Minibinder design against esterase YqiA

The target was esterase YqiA from Marinagarivorans.

Target sequence: MPSILYLHGFLSSPESTKARVTKQWVASHYPSWQYYCPQLSSYPQAASQALTEFYQSIDEPPYVIGSSLGGFWAAWCVEQFGGKAVLVNPAVAPHTRFQHFVGQPLKSYYSEDTYTLREKDLSVLAECDFVQHTNPEAYWVMLQSGDETLDYRMALKRYQASNILLEEGGSHSFDGYEAHLPAIMDFFSKT

Starting binder sequence: SRAELLYYYFRNGLDESSYRAAKKIIPTFSSDELVEFLREFYEANRKDPAKARQSVAWAIEMMGSGSLPVAELLEERAGGLFAGFNFGLLLFAF

All structures, and the effect of every substitution, were computed rather than measured.

The first candidate was Met62Pro/Leu90Phe, and its predicted interaction with the target suffered badly. In the starting design, Met62 of binder helix 4 lay against target Thr17, and Leu90 of helix 6 against target Tyr109. The variant could not be placed on the target with confidence. Proline may have disrupted the helix, or phenylalanine may have been too bulky, but neither was tested alone. The starting design remained the baseline.

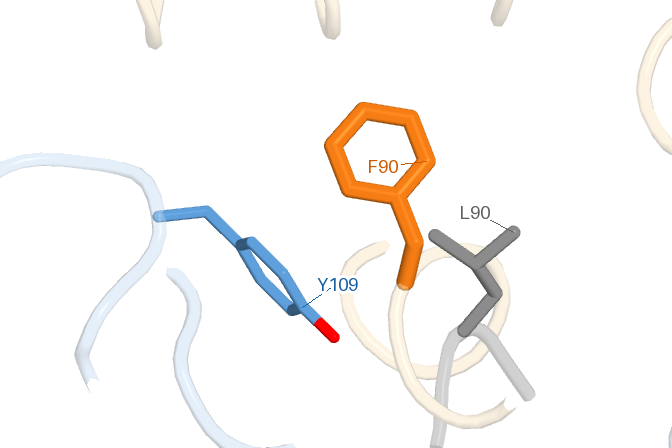
Leu90Phe beside target Tyr109, with the old side chain in gray, the new one in orange and target residues in blue. These views use one predicted model apiece and draw its polar contacts as dashes; the discussion ignores those that don't recur across predictions.

The binder bearing Asn86Asp was predicted to stick to the target better than the baseline. This loop residue made a backbone hydrogen bond to target Tyr109 both before and after, while binder Ala93 shifted its packing from target Tyr109 to Ser12. Aspartate keeps the shape of asparagine and adds a negative charge, but the contacts did not show why that helped. This candidate became the baseline.

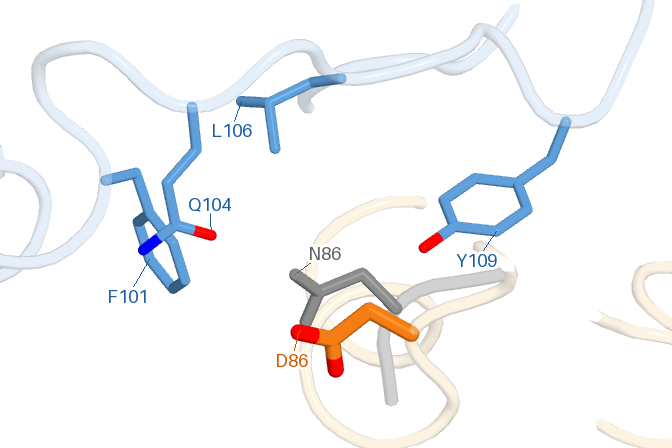
Asn86Asp with target Phe101, Gln104, Leu106 and Tyr109.

Asp15Tyr/Gln54Lys was classed as strongly reducing predicted affinity. Binder Asp15, in a loop, had only grazed target Arg20 and Gln24. Gln54, in helix 4, had shared a backbone hydrogen bond with target Tyr109 and rested on Tyr110. No reliable binding arrangement emerged. Both substitutions made the binder more positive, which may have been unfavorable near target Arg20, but their effects could not be separated. The pair was dropped.

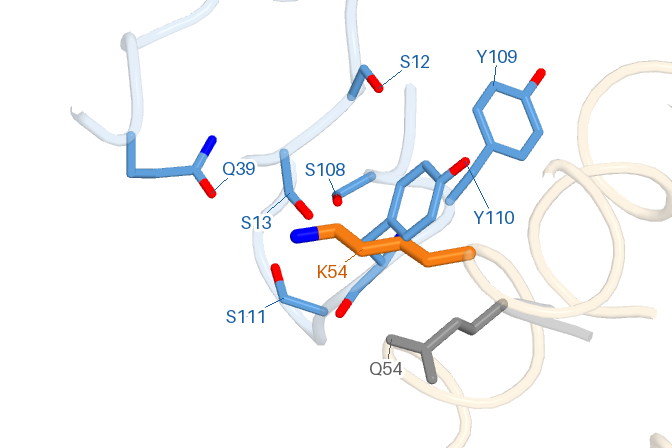
Gln54Lys laid onto the earlier design's pose, near target Ser108, Tyr109, Tyr110 and Ser111.

Glu61Ser was expected to weaken the complex greatly. From binder helix 4, the glutamate had formed a salt bridge with target Lys18 and hydrogen bonds to the backbones of Thr17 and Lys18, and its own backbone had bonded to target Ser173. Serine kept only a hydrogen bond and packing with Thr17, and binder Leu91 and Phe92 also lost contacts. Serine probably lacked the reach and charge to hold this network together, and Glu61 was kept.

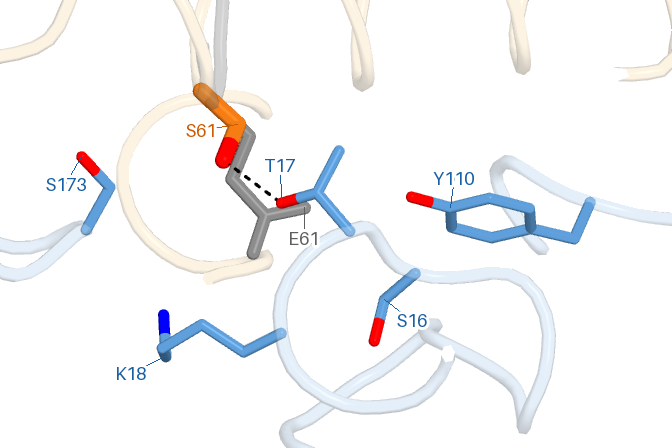
Glu61Ser with target Thr17, Lys18 and Ser173.

The modelled interaction between the target and the Leu90Asp variant suffered severely. In the baseline, Leu90 packed against target Tyr109 and bonded to it through the backbone; with aspartate, the binder's position became uncertain. A short, charged side chain was probably a poor replacement for a hydrophobic one against the aromatic ring. The baseline stood.

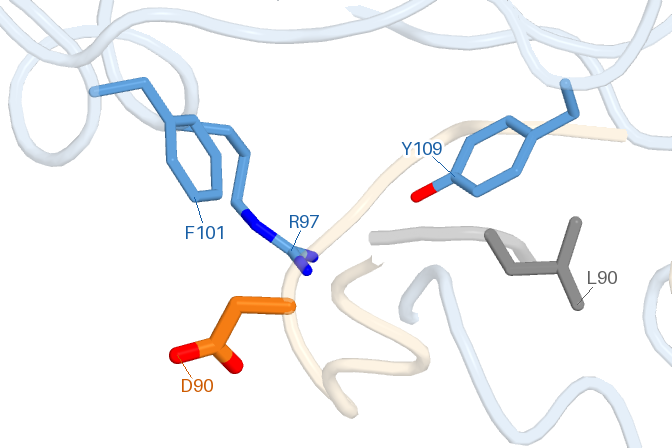
Leu90Asp laid onto the earlier design's pose, with target Arg97, Phe101 and Tyr109.

The binder bearing Leu91Ile/Phe92Ala, both in helix 6, was predicted to hold the target less well than the baseline. Phe92 had nestled among target Phe10, Arg97, Phe98, Thr149 and Leu150, with backbone bonds to Phe10 and Ser68. Alanine made only a backbone bond to target His172. Ile91 touched target Glu148, giving up the leucine's contacts with Thr149 and His172. Emptying the largely hydrophobic pocket was a plausible cause, though isoleucine may have contributed. Neither was retained.

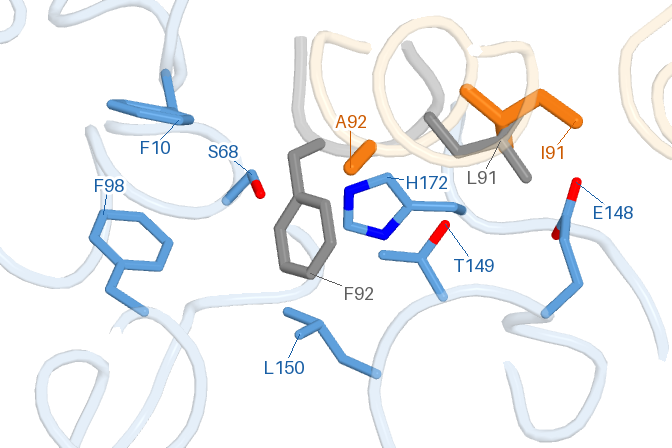
Leu91Ile/Phe92Ala with target Phe10, Phe98, Glu148, Thr149, Leu150 and His172.

Phe85His fell among the candidates that sharply lowered predicted affinity. The phenylalanine, in a binder loop, had leaned on target Tyr109, and the variant had no dependable placement. The smaller, more polar histidine ring presumably offered the tyrosine too little hydrophobic surface. Phe85 stayed.

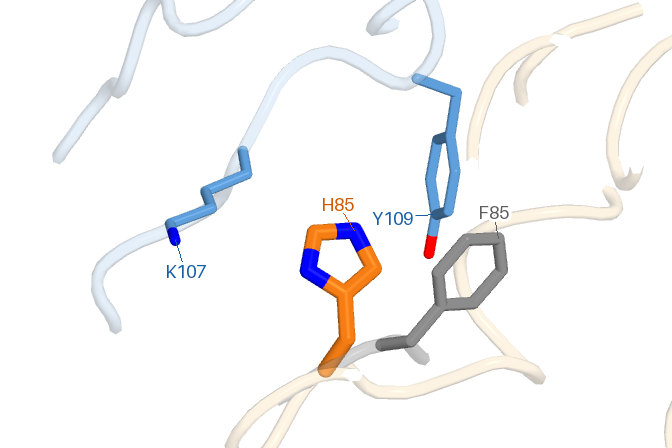
Phe85His with target Lys107 and Tyr109.

Ser65Asp was expected to leave the complex much weaker. This binder loop serine had hydrogen-bonded to target Asp175 through both its side chain and its backbone. Aspartate kept the backbone bond but replaced the hydroxyl with a negative charge close to Asp175. Repulsion and the lost bond probably outweighed new packing between binder Leu68 and target Glu148. The substitution was discarded.

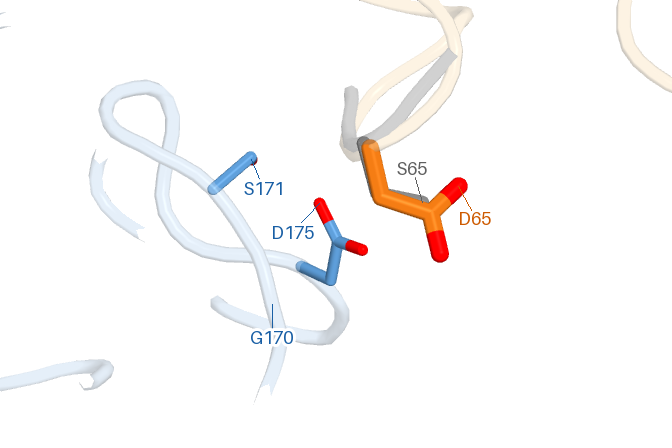
Ser65Asp with target Gly170, Ser171 and Asp175.

With Leu89Arg/Phe94Asn, the computed interaction suffered. Leu89, in binder helix 6, had sat against target Phe10, Leu11, Phe101 and Leu106. Arginine lost the first two and added a backbone bond to target Tyr109. At the binder's C-terminus, Asn94 preserved backbone bonds to target Lys18 and Ser67 and packing on Ser173, to which it added a hydrogen bond. A charge in the hydrophobic patch seemed the likelier problem, although it was not isolated. The baseline was unchanged.

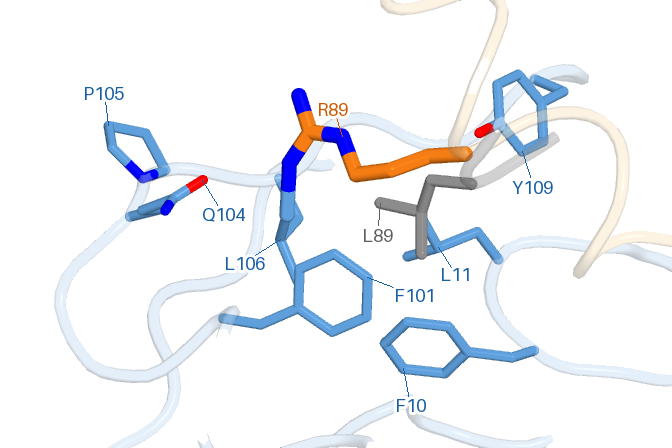
Leu89Arg with target Phe10, Leu11, Phe101, Leu106 and Tyr109.

The binder bearing Phe92Met/Phe94Tyr was predicted to bind more weakly than the baseline. Methionine still reached target Phe98 and Thr149 and kept the backbone bond to Ser68, but lost Phe10, Arg97 and Leu150. Tyr94 made the same contacts as the phenylalanine it replaced. This suggested, without proving it, that a flexible chain filled the pocket less well than a flat ring. The pair was set aside.

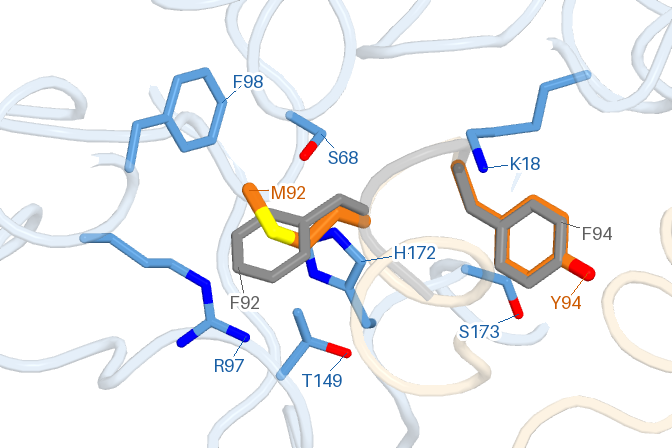
Phe92Met/Phe94Tyr with target Lys18, Ser68, Arg97, Phe98, Thr149 and Ser173.

Gln54Ala was classed as roughly neutral for predicted affinity. Alanine preserved the backbone bond to target Tyr109 and the packing against Tyr110, which binder Trp58 now also touched. The glutamine's amide therefore appeared dispensable. With no clear gain, the baseline kept Gln54.

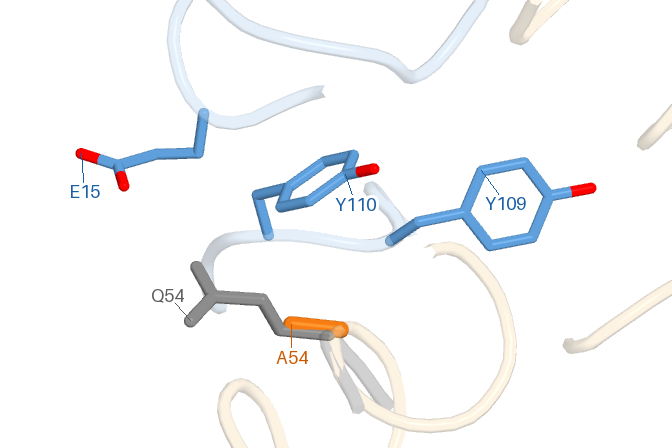
Gln54Ala with target Glu15, Tyr109 and Tyr110.

Met62Phe/Phe92Tyr was expected to weaken the complex substantially. Binder Phe62 packed against target Thr17 as the methionine had. Tyr92 gained a hydrogen bond to target Arg97 and kept its backbone bonds, but no longer packed against Phe10. These modest changes did not explain so large a drop; the cost of burying a hydroxyl and crowding at position 62 were both possibilities. Neither substitution was carried forward.

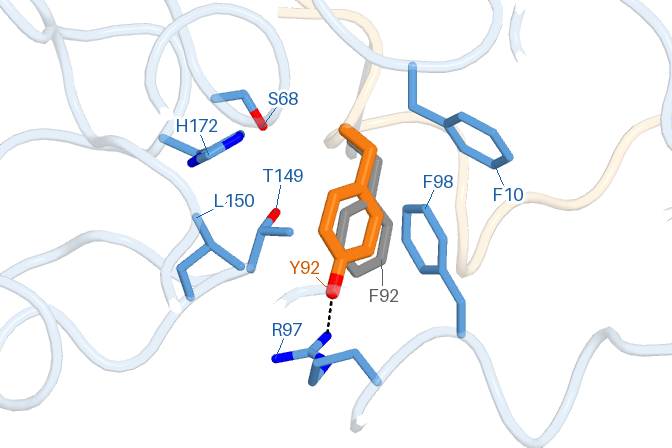
Phe92Tyr with target Phe10, Arg97, Phe98, Thr149 and Leu150.

The predicted interaction between the target and the Ala50Val/Phe94Ser variant benefited. In binder helix 4, Ala50 had touched target Ser111 and made a backbone bond to Glu112; the larger valine lost that bond but packed against both residues. Ser94 kept the backbone bond to target Lys18 and lost the contacts with target Ser67 and Ser173. Nearby, binder Phe92 took over the backbone bond to target His172 from Leu91, and binder Ala93 returned to target Tyr109. Better packing at 50 or a resettled C-terminus could have been responsible. Both substitutions entered the baseline.

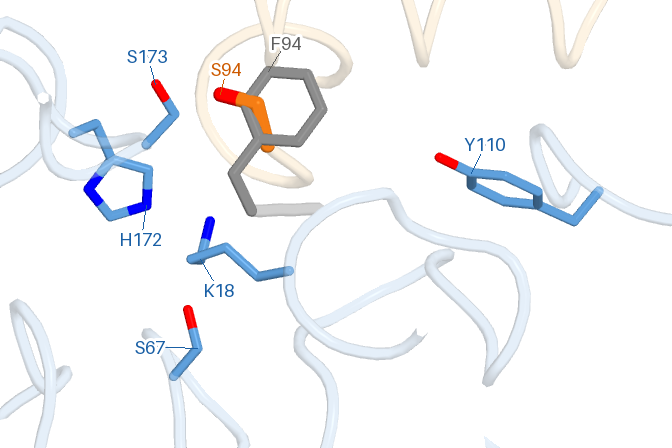
Phe94Ser with target Lys18, Ser67, His172 and Ser173.

The binder bearing Glu61Lys/Leu91Val was predicted to attach far less well than the baseline. Leu91 by then only brushed target Glu148, Thr149 and His172, whereas Glu61 still held its network around target Thr17 and Lys18. No trustworthy complex was obtained. Placing a positive charge opposite Lys18 was the likelier cause, consistent with Glu61Ser, though valine was not tested alone. The baseline was retained.

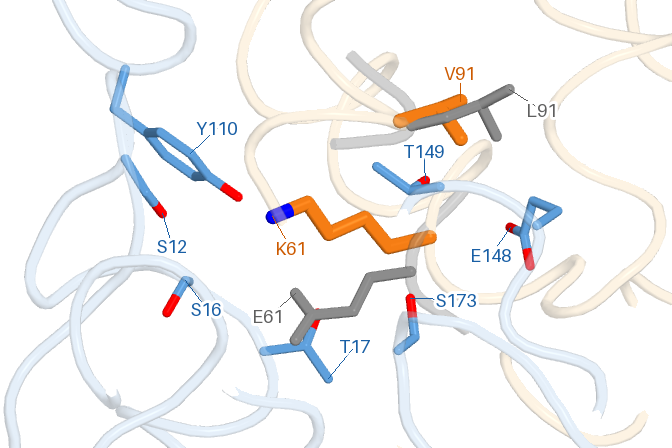
Glu61Lys/Leu91Val with target Thr17, Glu148, Thr149 and Ser173.

Asp15Glu/Phe85Pro was classed as markedly affinity-reducing in the prediction. The variant could not be positioned with any certainty. The first substitution kept the charge of a residue only lightly touching target Arg20 and Gln24. The second removed the ring resting on target Tyr109 and constrained the loop backbone. Given the result for Phe85His, proline was the stronger suspect. Both were left out.

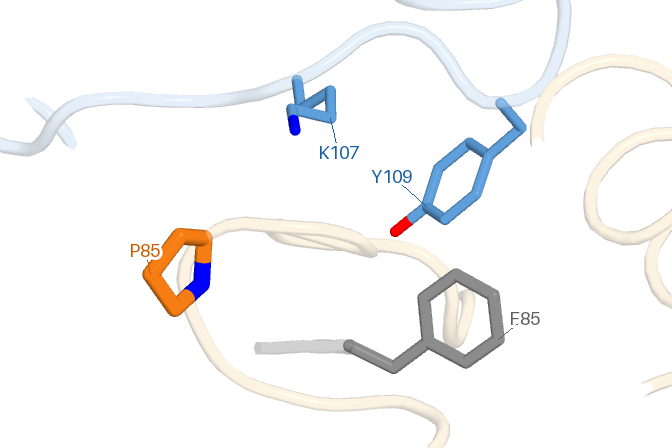
Phe85Pro laid onto the earlier design's pose, with target Lys107 and Tyr109.

Ala78Tyr/Gly84Asp was expected to strengthen the complex. Position 78, in binder helix 5, had no consistent target contact before or after. Loop residue Gly84 had none either, while aspartate just reached target Lys107. A weak charge attraction or an effect on the binder's own fold was possible, but the contacts did not settle the matter. This candidate became the baseline.

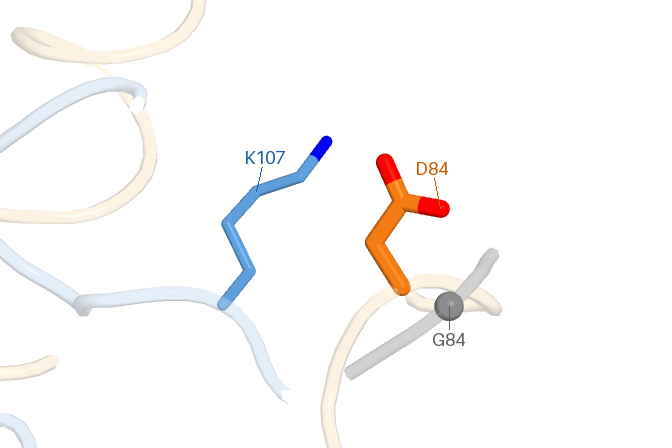
Gly84Asp with target Lys107.

That last baseline was the best design overall, carrying Ala50Val/Ala78Tyr/Gly84Asp/Asn86Asp/Phe94Ser. Its interface was modelled with confidence, and its predicted binding was far better than that of the starting design.

Final binder sequence: SRAELLYYYFRNGLDESSYRAAKKIIPTFSSDELVEFLREFYEANRKDPVKARQSVAWAIEMMGSGSLPVAELLEERYGGLFADFDFGLLLFAS

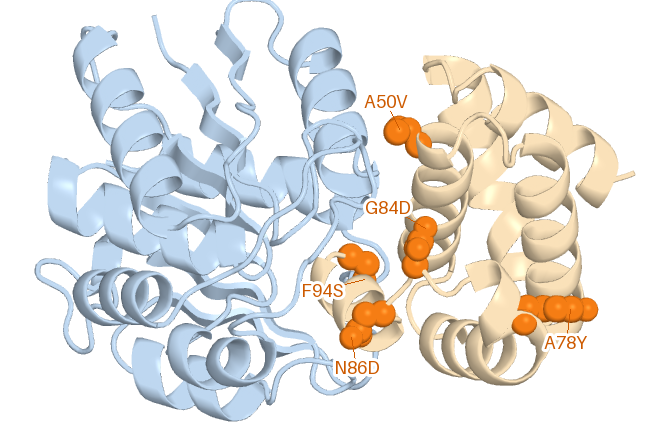
The final complex, with the target in pale blue, the binder in pale orange and the side chains that differ from the start as orange spheres.

Overall, the predictions favored hydrophobic packing alongside a few well-matched polar contacts. On the polar side, they favored binder Glu61, long and acidic, at target Thr17 and Lys18, and binder Ser65, a small hydrogen-bond donor, at target Asp175. On the hydrophobic side, they favored binder Phe85 and Leu90 against target Tyr109. They also favored keeping Leu89 on the target's Phe10, Leu11, Phe101 and Leu106 patch, Phe92 in the pocket lined by target Phe10, Phe98 and Leu150, and Met62 on target Thr17, although these three were changed only in pairs.

The predicted gains came from around this core: aspartate at binder position 86, valine at 50 together with serine at 94, and tyrosine at 78 together with aspartate at 84. Position 54 tolerated alanine. The predictions argued against shortening Glu61 or reversing its charge, placing an acid opposite target Asp175, putting polar or charged groups at the hydrophobic contacts and, less certainly, introducing proline at 62 or 85.